# Changing a minibinder for SdhE, variant by variant

An arginine on a loop stands out on FAD assembly factor SdhE from Rhodobacterales, because both interface helices of the starting 90-residue minibinder reach it. Other arginines surround it, and an acidic stretch lies alongside them.

Target sequence: MTDVEINTLKRLRLRSWRRGMKEMDLILGSYADAHLADLDAGTIELYEEMLTENDQELYRWVSGQAAPPPRFAPLVSEITAHMSDGLNKSRSS

Starting binder: SIEAYFRELISLFDYLSKRIDDPELRRIGKEVKSLKENRKSPKEGLDIATPLNARLQNLKASVGASPEDKKTMKKMIRIFDEIELELHNA

Backbone model:
Amino acid sequence: MTDVEINTLKRLRLRSWRRGMKEMDLILGSYADAHLADLDAGTIELYEEMLTENDQELYRWVSGQAAPPPRFAPLVSEITAHMSDGLNKSRSS
Amino acid sequence: SIEAYFRELISLFDYLSKRIDDPELRRIGKEVKSLKENRKSPKEGLDIATPLNARLQNLKASVGASPEDKKTMKKMIRIFDEIELELHNA
């Protein structure tokens, strides 16, 4: 992995954890920690674009209150699946 | 460099302010200029930068702007993220 690619992942992980809304910190930050390094380049670009949206819109999408723009729908689905897995693993203790 | 990112970001704020007459855009741009000149530490700078970036994201969501100007705002957010990373790592 090049220095540019490493820097991109660090930047996006930081942005995922540094939101203006606690719920979005936890949702996006935990997803980024678990999955960001495994995403292909095209998906990384979509993720970066999605991160430029404000927290109120992002929250509406991940909570199911609104449909995301079609280009973000697969990412939002992956993020909500991660949220569900985290809750299930937490309960299995 | 962080100084190059600040110069580019400020240039884009100045450019966009000529296209969009919006007081919040101007306020954020003024605070970015102050952040460049007046931050006392990387950590303090990061703690100032994060809310400003969130305000820019909020503005992008609410402002009646062309697709081209919203694309410029996406670029500004990306540069802002680079600044935050540099402050984080300093």

That arginine is target R18, and the binder approaches it with helices 3 and 4. All structures and effects here come from comparing predicted complexes, not from measurement. Every change is made in the binder, and each variant is compared with the parent sequence, meaning the best design so far.

## Q57K

Q57K, in helix 3, is expected to hurt. The glutamine hydrogen-bonds to target R19 and rests against N54. Lysine extends along target T52, E53 and N54, but replaces the hydrogen bond with a positive charge near R19. Binder D47 also loses its salt bridge to target R18, which may add to the cost.

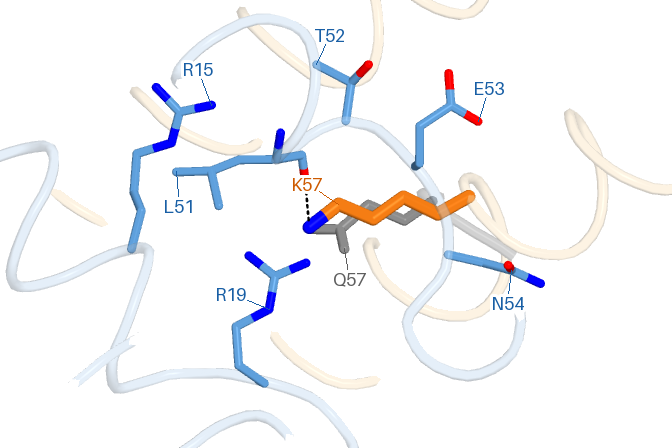
Q57K, with the old side chain in gray, the new one in orange, and target residues including R19, E53 and N54 in blue. Dashes in these pictures mark polar contacts in a single prediction; the discussion ignores those that don't recur across predictions.

## Q57N and K60R

With Q57N and K60R, the modelled interface deteriorates sharply. In the parent sequence, these helix 3 residues hydrogen-bond to target R19 and pair with target E53, respectively. Both changes keep the chemical class while altering reach, but the variant cannot be placed reliably, so the cause stays open.

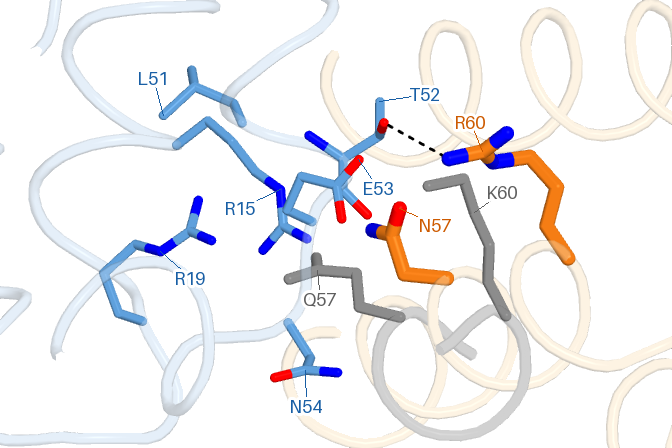
Q57N and K60R near target R19, E53 and N54.

## Q57R and E82Y

Q57R together with E82Y is expected to help greatly. The arginine lies along target T52, E53 and N54, despite the like charges of R15 and R19 nearby. In helix 4, tyrosine gives up the glutamate's salt bridge to target R11 and hydrogen bond to N7, but still lies against R11 and hydrogen-bonds to it. Neither change can be credited alone, and both enter the parent sequence.

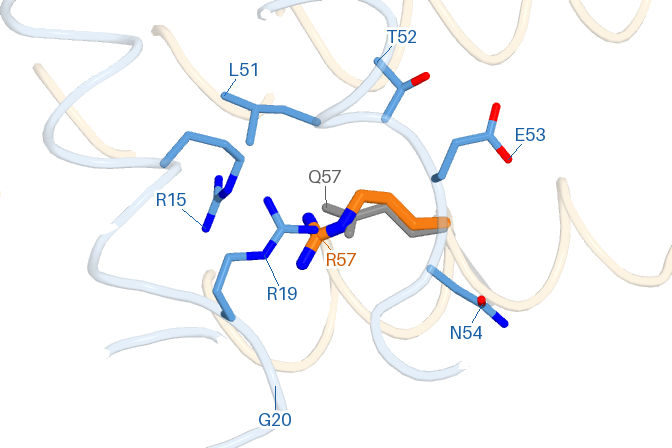
Q57R among target R15, R19, T52, E53 and N54.

## G64D and L85Y

G64D and L85Y leave the modelled interface about the same. Binder position 64, in a loop, makes no lasting target contact with either residue. In helix 4, tyrosine keeps the leucine's packing against target K10, R11 and L14 and adds a hydrogen bond to N7. The pair brings no net gain and is not kept.

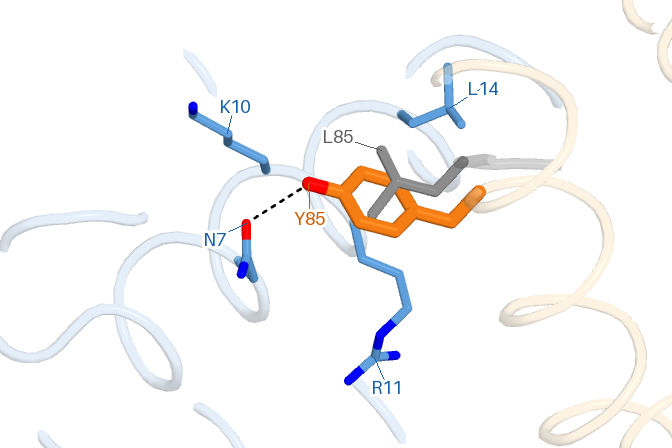
L85Y beside target N7, K10, R11 and L14.

## L46Y and K74N

Combining L46Y with K74N is expected to hurt badly. In helix 3, tyrosine reaches target L14 and hydrogen-bonds to R18, but binder D47 and T50 lose their hold on that arginine. In helix 4, asparagine trades a salt bridge with target E49 for a hydrogen bond to T52. Either loss could outweigh the new contacts.

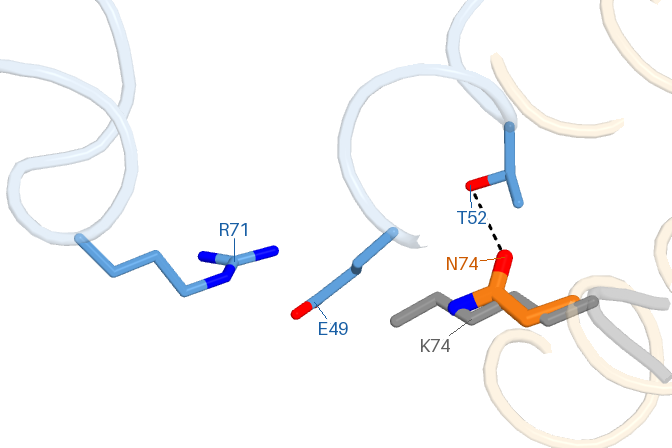
K74N with target E49, T52 and R71.

## T50E, D81Q and E84I

The modelled interface deteriorates severely under T50E, D81Q and E84I. In the parent sequence, T50 hydrogen-bonds to target R18, while D81 and E84 in helix 4 form salt bridges with target R15. Removing both acids plausibly leaves R15 poorly compensated, though the variant yields no dependable arrangement to inspect.

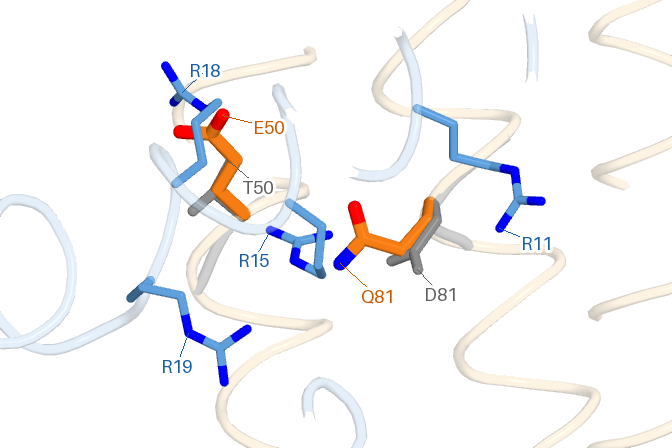
D81Q and T50E, laid onto the parent sequence's pose, near target R11, R15, R18 and R19.

## K36R, E84M and L85Y

With K36R, E84M and L85Y, the modelled interface improves. Binder position 36, in helix 2, has no stable target contact. Methionine replaces the salt bridge to target R15 with packing, and tyrosine again hydrogen-bonds to target N7. Binder N53 gains a hydrogen bond to target R15, and binder R57 now bonds to the backbone of target R19 and E53.

The earlier neutral pair containing L85Y hints that methionine matters, but does not isolate it. All three changes are carried forward.

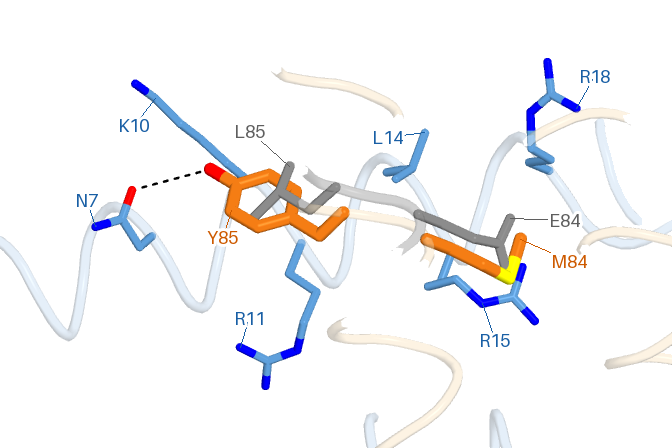
L85Y and E84M against target N7, R11, L14 and R15.

## N53Q and K60L

N53Q and K60L, both in helix 3, are expected to hurt considerably. Glutamine preserves the hydrogen bond to target R15, whereas leucine loses the lysine's salt bridge to target E53 and its contact with T52. Binder K74 also lets go of target E49 and T52. Weaker pairing with the acidic stretch is the likely explanation.

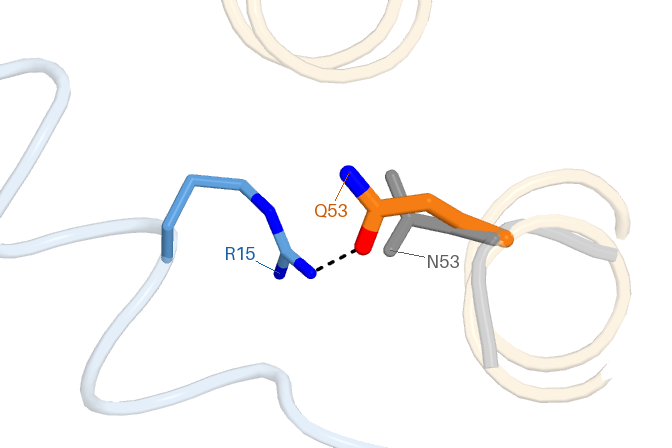
N53Q next to target R15.

## T50D and Y85T

The modelled interface deteriorates with T50D and Y85T. Aspartate turns the hydrogen bond to target R18 into a salt bridge, seemingly a good match. However, the small threonine at binder position 85 touches only target R11, giving up N7, K10 and L14. That lost coverage may outweigh the new charge pair.

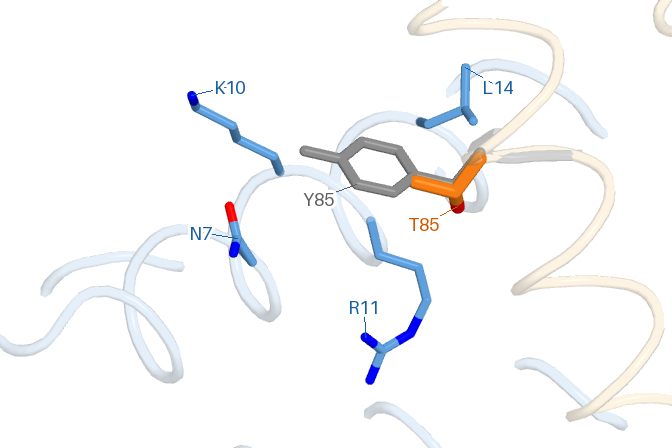
Y85T facing target N7, K10, R11 and L14.

## D47E and R57T

D47E plus R57T is expected to hurt. Glutamate maintains the salt bridge to target R18. Threonine retains only the contact with target N54, whereas arginine makes backbone hydrogen bonds and, in this parent sequence, a salt bridge to target D55. The contacts suggest that shortening this side chain is the costlier change.

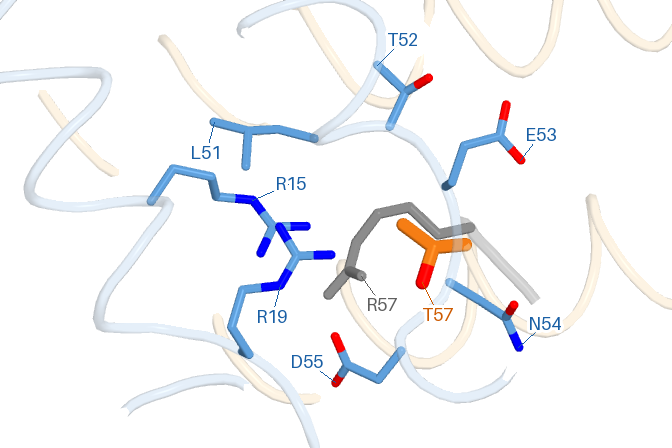
R57T near target R19, E53, N54 and D55.

## R57F

With R57F alone, the modelled interface deteriorates greatly. No trustworthy placement emerges, so the new contacts are unknown. Phenylalanine offers bulk but can supply neither the arginine's hydrogen bonds nor its charge pairing with target D55, which probably makes it a poor fit for these polar loops.

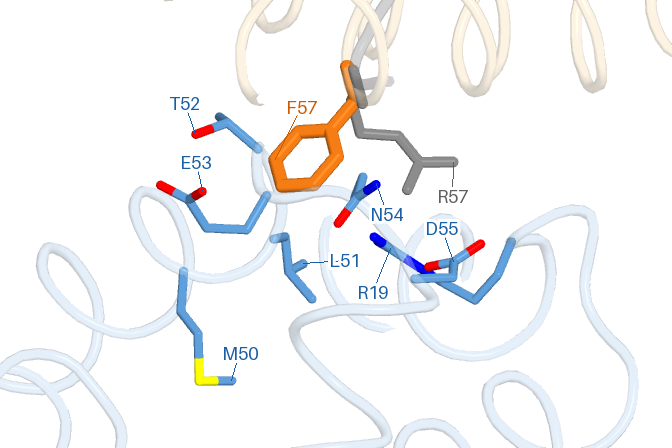
R57F, laid onto the parent sequence's pose, with target R19, E53, N54 and D55.

## N53D, N58H and Y85V

Together, N53D, N58H and Y85V are expected to hurt a great deal. Aspartate converts the hydrogen bond with target R15 into a salt bridge. Histidine loses the hydrogen bond to target N54 and only grazes N54 and Q56, while valine keeps target R11 and L14 but misses N7 and K10. Again, an added charge pair seems unable to offset losses elsewhere.

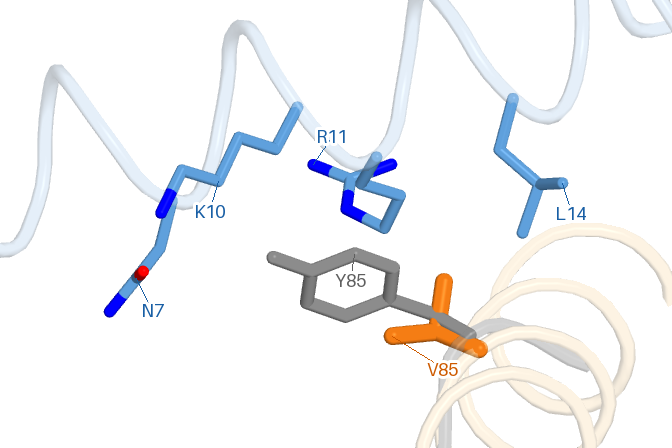
Y85V beside target N7, K10, R11 and L14.

## R57K

R57K makes the modelled interface deteriorate sharply. Lysine still lies along target T52, E53 and N54 and finds the backbone of L51, but it loses the bonds to the R19 and E53 backbone and the D55 salt bridge. Since charge is unchanged, arginine's advantage probably lies in its longer reach and its broad guanidinium group, which can bond in several directions.

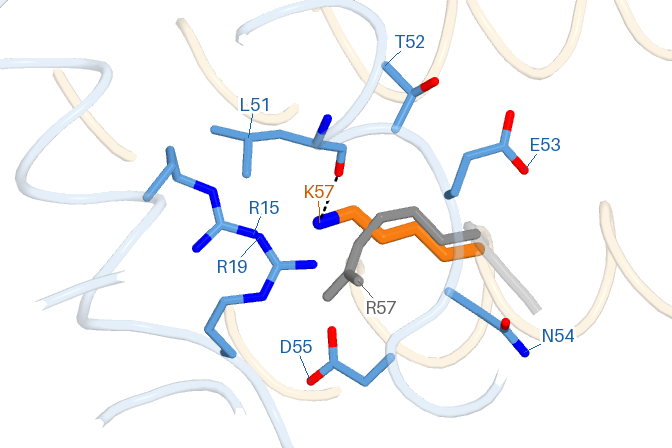
R57K among target R19, L51, E53 and D55.

## L46V

L46V is expected to make little difference. Leucine rests against target R18, while the shorter valine has no consistent contact, and binder T50 also stops packing there. This packing appears dispensable, though the parent sequence keeps its leucine.

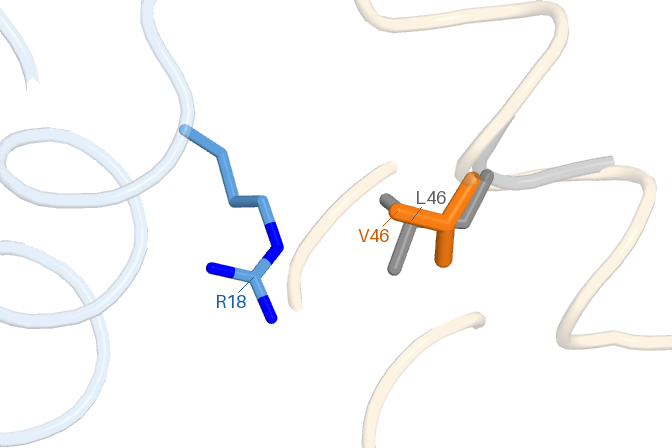
L46V next to target R18.

## R78Y

The modelled interface improves with R78Y, in helix 4. Arginine only brushes target E45, E48, E49 and T52, despite its complementary charge. Tyrosine settles against E48, E49 and T52, and binder Y85 gains packing with target N7. A ring that fits the surface apparently offers more than a loosely placed charge. The change joins the parent sequence.

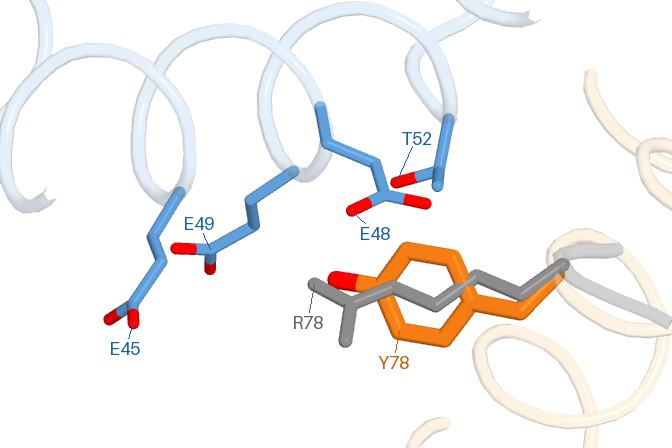
R78Y with target E45, E48, E49 and T52.

## M84W

M84W is expected to hurt severely. Methionine lies against target R15, and tryptophan spreads further, onto L14 and R18. Meanwhile, target R18 loses its packing with binder L46, its salt bridge with D47 and its hydrogen bond with T50. The large ring seems to gain its contacts at the expense of helix 3.

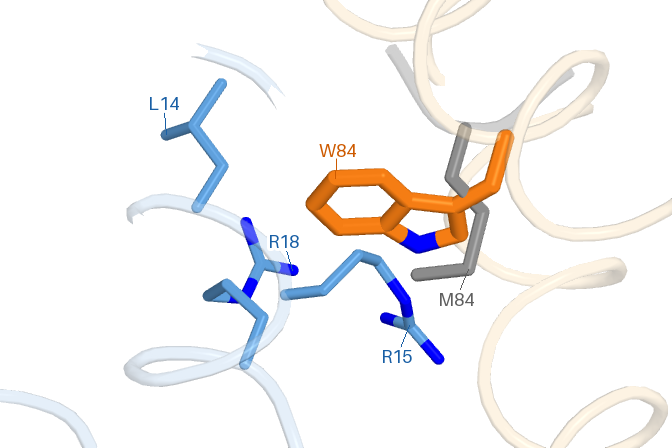
M84W against target L14, R15 and R18.

## N58Y

With N58Y, in helix 3, the modelled interface is essentially unchanged. Asparagine only skims target N54 in this parent sequence. Tyrosine makes fuller contact, but binder Y85 loses its packing with target N7, so the effects may cancel. The change is not kept.

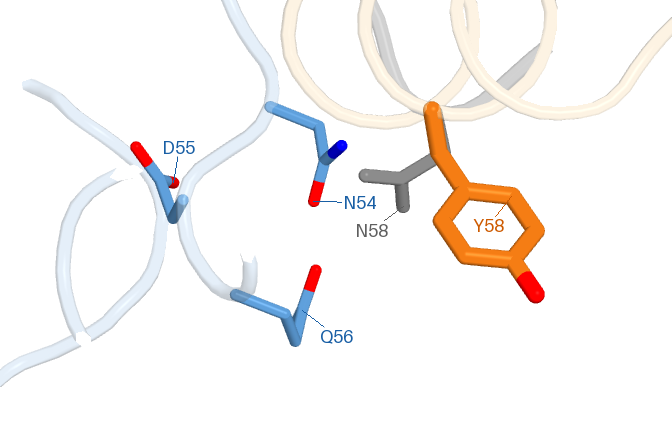
N58Y near target N54, D55 and Q56.

## What the predictions favor

The best design carries K36R, Q57R, R78Y, E82Y, E84M and L85Y. Its interface is confidently modelled and is predicted to be far better than the starting one.

Final binder: SIEAYFRELISLFDYLSKRIDDPELRRIGKEVKSLRENRKSPKEGLDIATPLNARLRNLKASVGASPEDKKTMKKMIYIFDYIMYELHNA

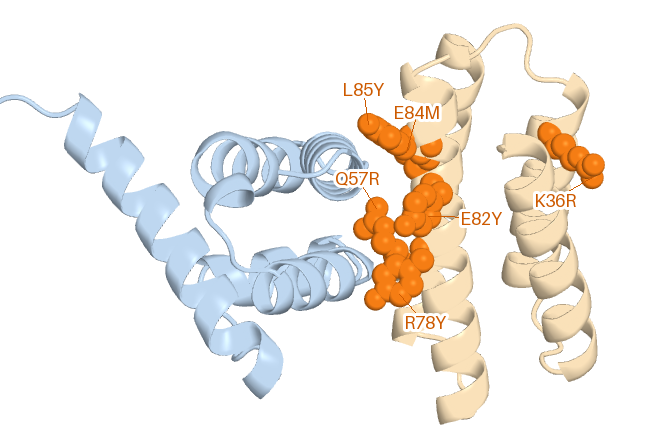
The final complex, with the target in pale blue, the binder in pale orange and side chains that differ from the start as orange spheres.

The predictions most clearly favor arginine at binder position 57, bonding to the backbone of target R19 and E53 and pairing with D55. Neither lysine's charge nor phenylalanine's bulk substitutes for it.

Along helix 4, they favor side chains that lie against the target's long charged residues: tyrosine at 78 on target E48 and E49, tyrosine at 82 on R11, methionine at 84 on R15, and tyrosine at 85 across N7, K10, R11 and L14. Only the benefit at 78 is shown in isolation.

The favored designs also retain salt bridges from binder D47 and D81 to target R18 and R15, and from binder K60 and K74 to target E53 and E49. The predictions argue against tryptophan at 84 and, less directly because other changes accompany them, against small residues at 85 or neutral ones at 60 and 74. They also disfavor new contacts that come at the cost of the polar bonds around target R18.